A glutamate sits in the middle of this site on a DUF1292 domain-containing protein from Bacillota, presenting its charge from a strand with an isoleucine to one side and a leucine to the other. The binder is a nanobody of 121 residues.

Target sequence: MDFKSVLPGVKIVKEDETGKEEELFISQNDKIIVETLNGRKIKGDFMQIEYARYTEEDDIVFVHKDENGENEGIPFDTIADICKL

Starting binder: EVQLVESGGGVVQPGGSLRLSCAASGFAISTFSMYWYRQAAGIERELIASIFRNGRTYYVDSVKGRFTISRDNSENTMYLQMNSLRAEDTGLYYCAAFDLENDSEDDFNYWGQGTLVTVSS

This is the structural model for those sequences.
């Protein structure tokens, strides 16, 4: 067996208005867009999800932003949608 | 061709109600995030309500509890029910659509032309 690359990734299960499920697979460094409830649209490279296992905070999606090259953590409960570009 | 056409604007007394419509053609509204904006004279256009592909909604504080955004996917039309209208709600109301999967530099892909709401005694 010869490994060419190994990248961490996540599966996000999205549900539409009718309850139909859609699976989204995002690997580290995939280009994504995050739409927030208050109308922000954040394009960048997916970094990771930080899970709030032991805190009162929500899980956080980290993005390396296209607009300024800075990293931003976006709480999952403020996210309306995520897509891979 | 994609189009958004607003209707339902008019003149209403304070405390009254109006229902705005945004008829879409050229795309299925269920596949886009949909928004209502308003613009009063001398002020920047402001977001007031959103409905997302999964059916979740968002309202700014100034309209929460008075306005209700909804959509009818079979009629390809979004609505804004406006109750308890106030003079400060006067303005030009626009619908807008955003295709999350389109790698466009614009914040919104499509805008309507607007429908005028005047709240006066």
């Amino acid at each position: 067996m010869d490994f060419k690359s190994v990248l961490p990734g996540v599966k996000i299960v999205k549900e539409d208005e009718t309850g139909k499920e859609e699976e989204l697979f995002i690997s580290q460094n995939d280009k994504i867009i995050v739409e927030t409830l208050n109308g922000r649209k954040i394009k960048g490279d997916f970094m990771q999800i930080e899970y709030a296992r032991y805190t009162e905070e929500d899980d956080i999606v980290f993005v390396h932003k296209d607009e300024n090259g800075e990293n931003e953590g976006i709480p999952f409960d403020t996210i309306a949608d995520i897509c891979k570009l | 061709e994609v189009q958004l056409v607003e209707s339902g604007g008019g003149v209403v007394q304070p405390g009254g109600s109006l229902r705005l419509s945004c008829a879409a053609s050229g795309f299925a509204i269920s596949t886009f995030s949909m928004y209502w904006y308003r613009q009063a004279a001398g002020i920047e256009r402001e977001l007031i309500a959103s409905i997302f592909r999964n059916g979740r909604t968002y309202y700014v504080d100034s309209v929460k509890g008075r306005f209700t955004i909804s959509r009818d996917n079979s009629e390809n039309t979004m609505y804004l029910q406006m109750n308890s209208l106030r003079a400060e709600d006067t303005g030009l109301y626009y619908c807008a659509a955003f295709d999350l999967e389109n790698d466009s530099e614009d914040d919104f892909n499509y805008w309507g032309q607007g429908t005028l709401v005047t709240v006066s005694s």

All structures and binding changes here are computed rather than measured. Numbering is sequential along each chain and follows no antibody scheme.

That glutamate is target E35. At the start, binder S33 and Y35 in CDR1 hydrogen-bond to it, while F52 in CDR2 and L100 in CDR3 rest against it. Each candidate makes one or more swaps in the running best, initially the starting binder.

## Candidate 1: position 52

Judged against the running best, F to W at position 52 confers greatly diminished predicted binding. The phenylalanine lies against target E35, L37 and A80. The tryptophan variant cannot be placed reliably, so crowding by the larger ring is only a possible explanation. F52 stays.

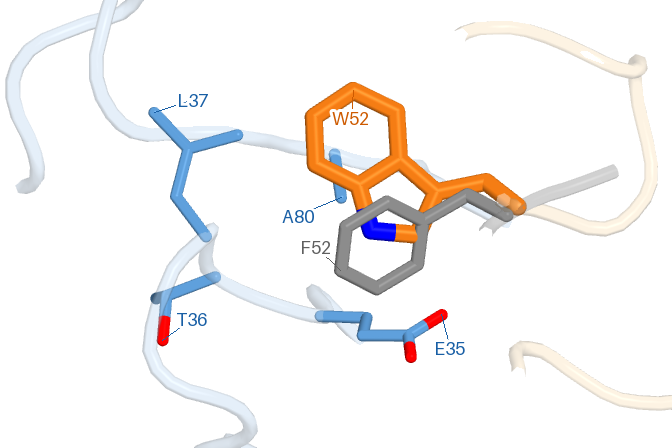
F to W at position 52, with the old side chain in gray, the new one in orange, and target E35, T36, L37 and A80 in blue. Throughout, dashed lines are the polar contacts of just the one model drawn; the text goes by what most predictions agree on, which may be fewer bonds.

## Candidate 2: positions 53 and 107

The candidate with R to H at position 53 and D to A at position 107 is predicted to bind far worse. Binder R53 in CDR2 forms a salt bridge with target D81, whereas D107 in CDR3 only grazes target K41. Losing that bridge is a plausible cause, but no dependable pose emerges to test the idea. Neither swap is kept.

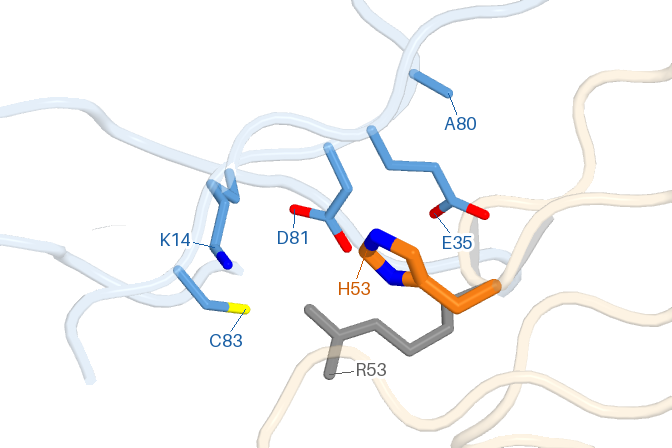
R to H at position 53, laid onto the earlier design's pose, near target K14, E35 and D81.

## Candidate 3: position 100

The variant with L to H at position 100 is expected to associate more readily than the running best. Histidine keeps the leucine's packing against target E35, D81 and C83 and adds a hydrogen bond to E35, which may suit this partly acidic patch. Elsewhere, binder F98 and F108 gain packing, and N109 hydrogen-bonds to target K41. This becomes the running best.

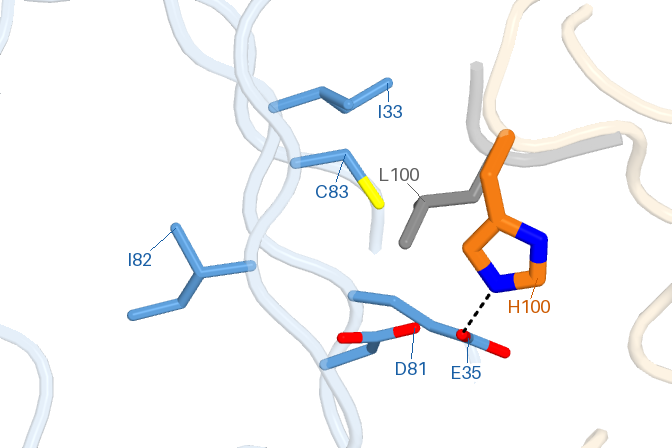
L to H at position 100, among target I33, E35, D81 and C83.

## Candidate 4: positions 54 and 56

Within CDR2, N to K at position 54 with R to V at position 56 strongly disfavors predicted binding. In the running best, N54 rests on target D16, and R56 brushes target L37 and I79. Lysine near an aspartate looks attractive, but the variant has no trustworthy pose, leaving the loss unexplained. Both swaps are dropped.

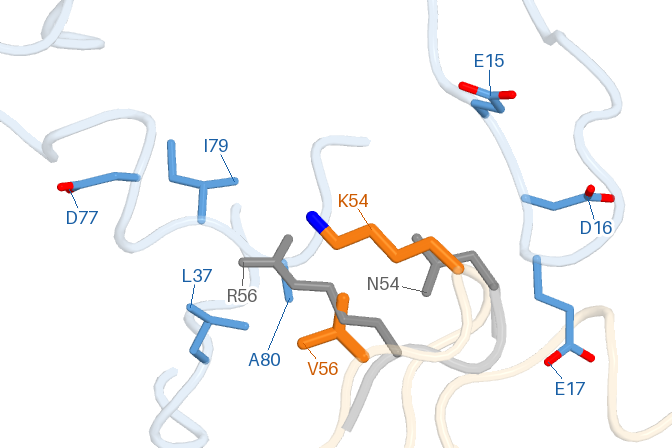
N to K at position 54 and R to V at position 56, near target D16, L37 and I79.

## Candidate 5: positions 53 and 105

With R to W at position 53 and E to Q at position 105, the modelled binder holds the target far less tightly. Tryptophan spreads over target K14, E15 and D16, but offers D81 a hydrogen bond in place of a salt bridge. In CDR3, glutamine loses the bridge from binder E105 to target K43 and finds no steady partner. Extra packing apparently cannot repay the lost charge pairing, and the running best stands.

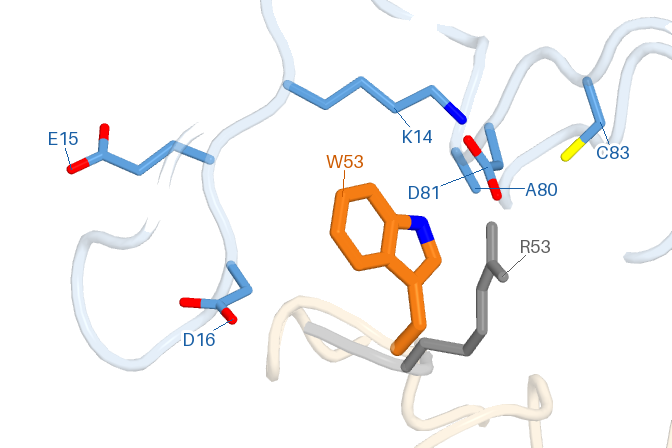
R to W at position 53, beside target K14, E15, D16 and D81.

## Candidate 6: positions 58 and 109

Y to N at position 58 with N to Y at position 109 confers sharply diminished computed binding. Binder Y58 in CDR2 covers target L37 and N38; asparagine still touches L37 and bonds to its backbone, but gives up N38, as does binder L47. Position 109 hydrogen-bonds to target K41 either way. Thinner coverage of the target loop may be responsible, though neither swap is isolated. Both are discarded.

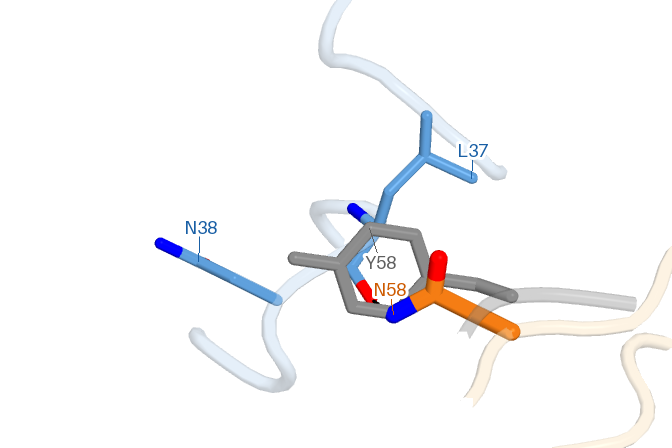
Y to N at position 58, beside target L37 and N38.

## Candidate 7: position 53

Versus the running best, R to N at position 53 gives worse predicted binding. The short, neutral asparagine scarcely reaches target D16, E17 and D81. The salt bridge to D81 disappears, along with the hydrogen bond from binder H100 to target E35. Arginine's reach and charge seem worth the cost of lying near the positive target K14, and R53 stays.

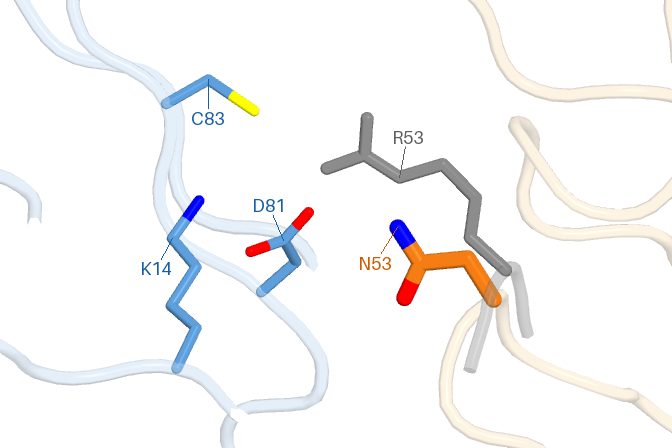
R to N at position 53, near target K14, D81 and C83.

## Candidate 8: position 100

The variant with H to F at position 100 is expected to associate less readily. Phenylalanine settles against target I33, C83 and L85, leaving E35 and D81. Its ring cannot donate histidine's hydrogen bond and may fit the acidic side of the patch poorly. The swap is not kept.

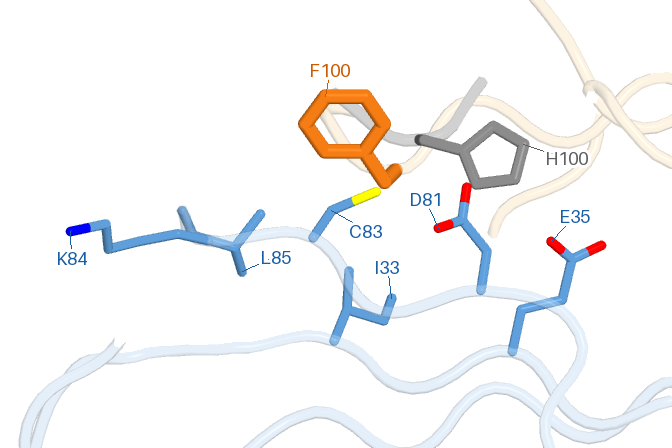
H to F at position 100, among target I33, E35, D81, C83 and L85.

## Candidate 9: positions 35 and 109

Y to D at position 35 together with N to Y at position 109 disfavors modelled binding. Binder Y35 hydrogen-bonds to target E35 and K41. Aspartate makes a salt bridge with K41 but loses E35, whose negative charge it may repel. Binder Y109 also gives up the asparagine's hydrogen bond to K41, so either swap could contribute. Neither goes forward.

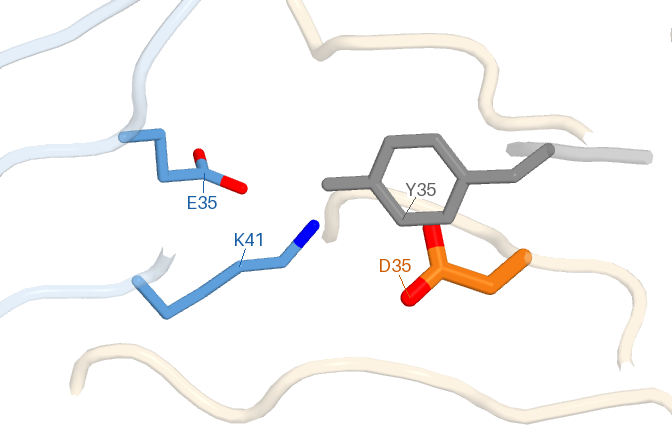
Y to D at binder position 35, facing target E35 and K41.

## Candidate 10: positions 100 and 108

With H to I at position 100 and F to N at position 108, the binder is predicted to hold the target more tightly. Isoleucine gives up the hydrogen bond to target E35 and nestles against I33, D81, I82 and C83. Further along CDR3, N108 exchanges packing on target I33 and K41 for a hydrogen bond to K41, while binder Y35 and N109 lose theirs to that lysine. A branched hydrophobic side chain may fit these strands well, but the credit belongs to the pair. Both enter the running best.

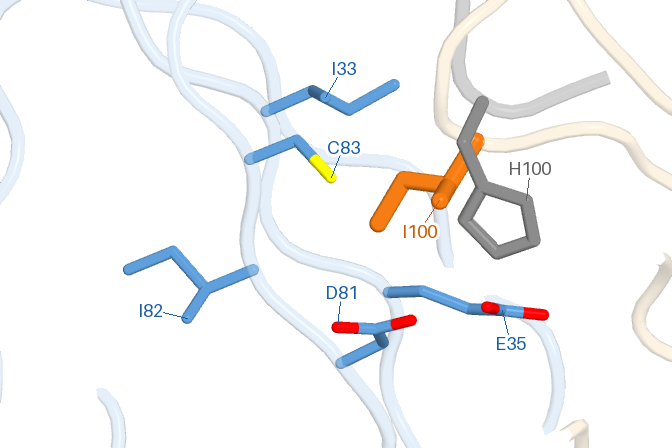
H to I at position 100, among target I33, E35, D81, I82 and C83.

## Candidate 11: position 100

Judged against the new running best, I to R at position 100 confers much weaker predicted binding. Arginine still touches target I33 and C83 and gains a salt bridge with D81, but loses I82. Stripping water from a long, charged side chain may cost more here than the bridge returns. I100 stays.

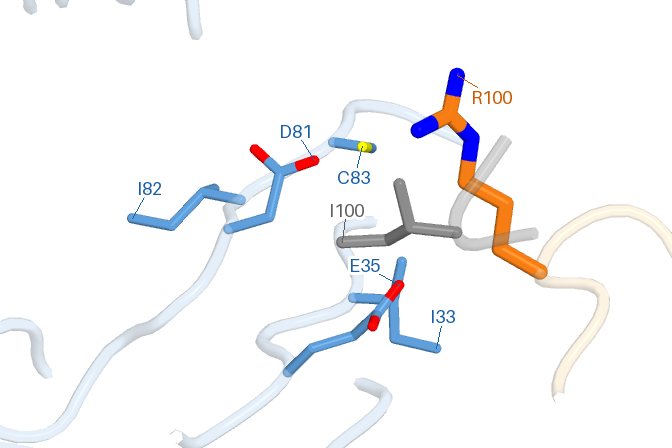
I to R at position 100, among target I33, D81, I82 and C83.

## Candidate 12: position 54

The candidate with N to R at position 54 is computed to bind worse. Arginine keeps the contact with target D16 and adds packing on E15, a hydrogen bond to the A80 backbone and a salt bridge with D81. However, binder N73 loses its hydrogen bond to target E17, and binder D103 its bridge to target K43. Those losses may outweigh the local gains, and the swap is dropped.

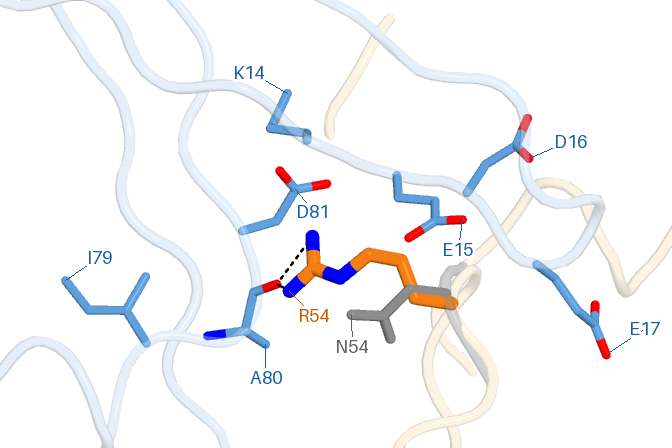
N to R at position 54, near target E15, D16, A80 and D81.

## Candidate 13: positions 54 and 98

The variant with N to P at position 54 and F to L at position 98 is expected to associate far less readily. Proline trades contact with target D16 for a hydrogen bond between its own backbone and that of target E17. In CDR3, leucine keeps target E35 and K41 but misses I33. A constrained CDR2 or reduced hydrophobic cover could explain the drop. Neither swap is retained.

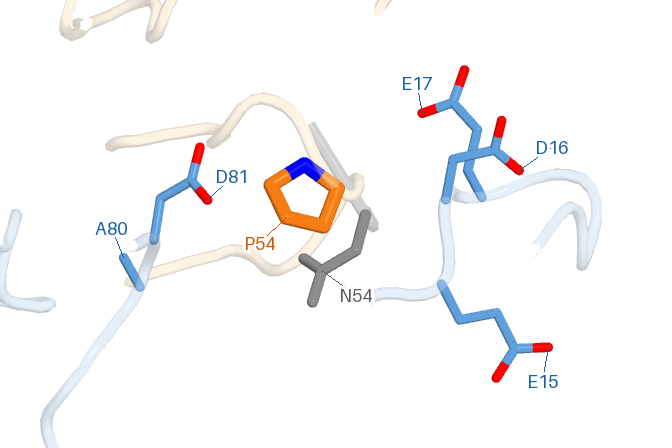
N to P at position 54, near target E15, D16 and E17.

## Candidate 14: positions 52 and 103

F to Y at position 52 with D to A at position 103 favors predicted binding. Tyrosine preserves the ring's contacts with target E35, L37 and A80 and adds hydrogen bonds to the backbone of T36 and L37. In CDR3, alanine surrenders the salt bridge to target K43, but bonds to that lysine through its backbone and touches target I33. Both swaps plausibly help, and both join the running best.

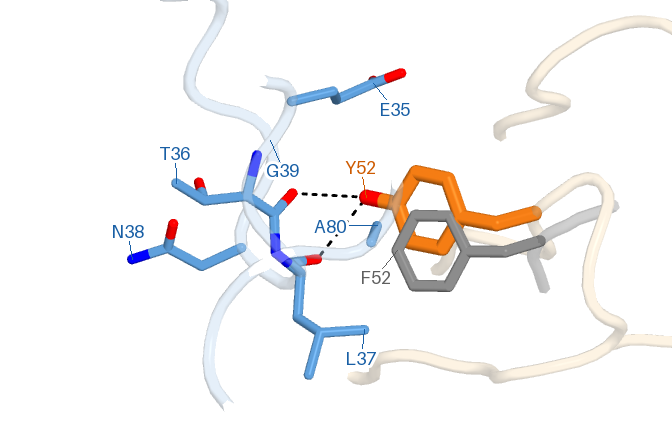
F to Y at position 52, beside target E35, T36, L37 and A80.

## Candidate 15: positions 55 and 98

With G to N at position 55 and F to W at position 98, the modelled binder holds the target much less tightly. In CDR2, asparagine hydrogen-bonds to target E17, which glycine only skims. Tryptophan meets target I33, E35 and K41, just as phenylalanine does. The contacts do not explain so large a loss, and the running best is unchanged.

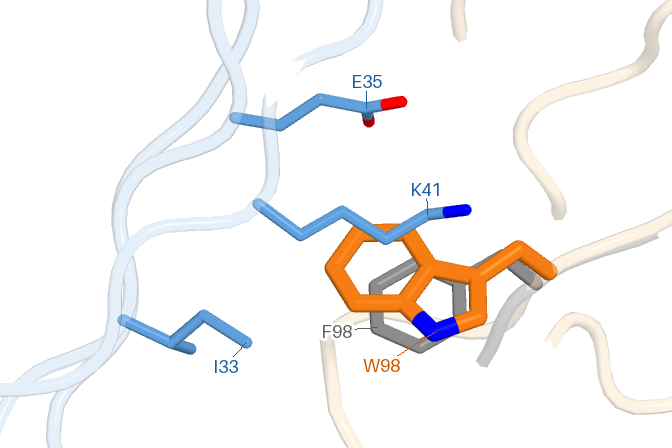
F to W at position 98, against target I33, E35 and K41.

## Candidate 16: positions 52 and 107

Y to F at position 52 with D to T at position 107 confers diminished predicted binding. The ring keeps its packing, but without the hydroxyl it loses the bonds to the backbone of target T36 and L37. Binder position 107 hardly meets the target in either form. This points to the hydroxyl as useful, though the second swap prevents a clean test. Neither is kept.

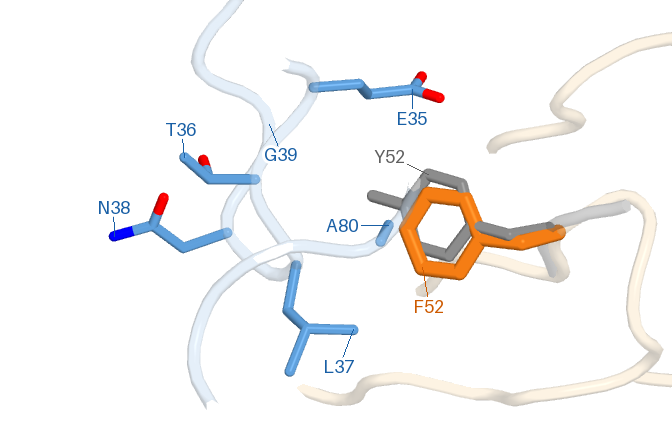
Y to F at position 52, beside target E35, T36, L37 and A80.

## Candidate 17: position 101

Versus the running best, E to Y at position 101 gives worse computed binding. Tyrosine removes a CDR3 negative charge near target E22, hydrogen-bonds to E22 and K14, and keeps contact with C83. Yet binder N54, F98 and A103 lose their links to target A80, I33 and K43, respectively. Accommodating the ring may shift the wider interface, and E101 stays.

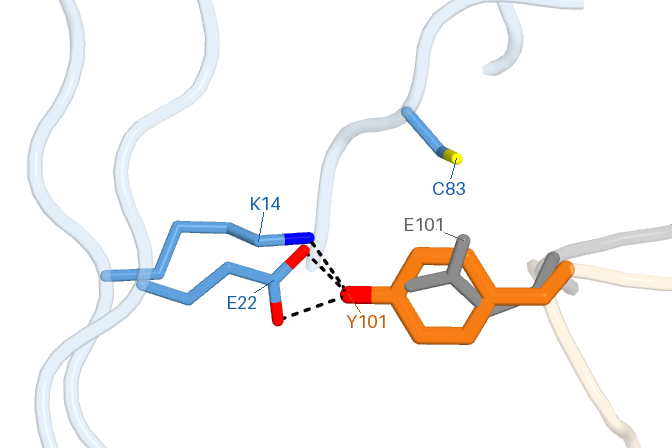
E to Y at position 101, near target K14, E22 and C83.

## What the target asks of a binder

The overall best is candidate 14, predicted to bind far better than the start. It carries F to Y at position 52, L to I at position 100, D to A at position 103 and F to N at position 108.

Final binder: EVQLVESGGGVVQPGGSLRLSCAASGFAISTFSMYWYRQAAGIERELIASIYRNGRTYYVDSVKGRFTISRDNSENTMYLQMNSLRAEDTGLYYCAAFDIENASEDDNNYWGQGTLVTVSS

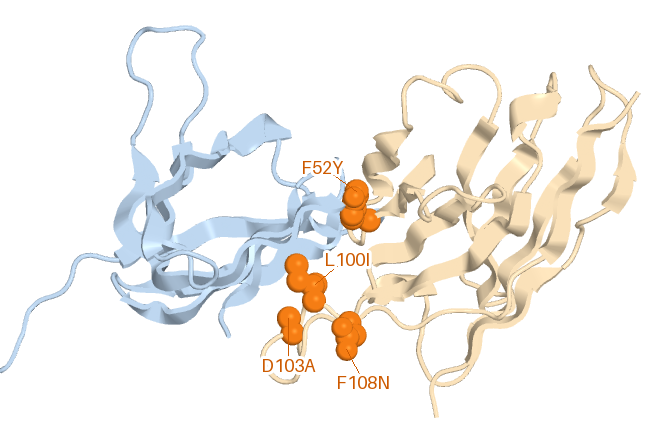
The whole final complex, with the target in pale blue, the binder in pale orange and side chains that differ from the start as orange spheres.

The predictions favor a binder that surrounds target E35 with hydrogen-bond donors, S33 and Y35, and covers the neighboring surface with closely fitted side chains. Binder position 52 does best with tyrosine, whose ring packs while its hydroxyl reaches the target backbone. Position 100 does best with isoleucine against target I33 and C83, at least alongside binder N108. At position 53, arginine is preferred, pairing with target D81. The favored binder also has Y58 over target L37 and N38, and F98 and a small A103 against target I33, although the evidence for these comes from paired swaps.

The predictions argue against tryptophan at binder position 52, arginine or phenylalanine at 100, and removing the charge at 53. They also caution against judging a swap by its own new contacts: arginine at 54 and tyrosine at 101 each gain partners while contacts elsewhere are lost, and both are expected to weaken binding.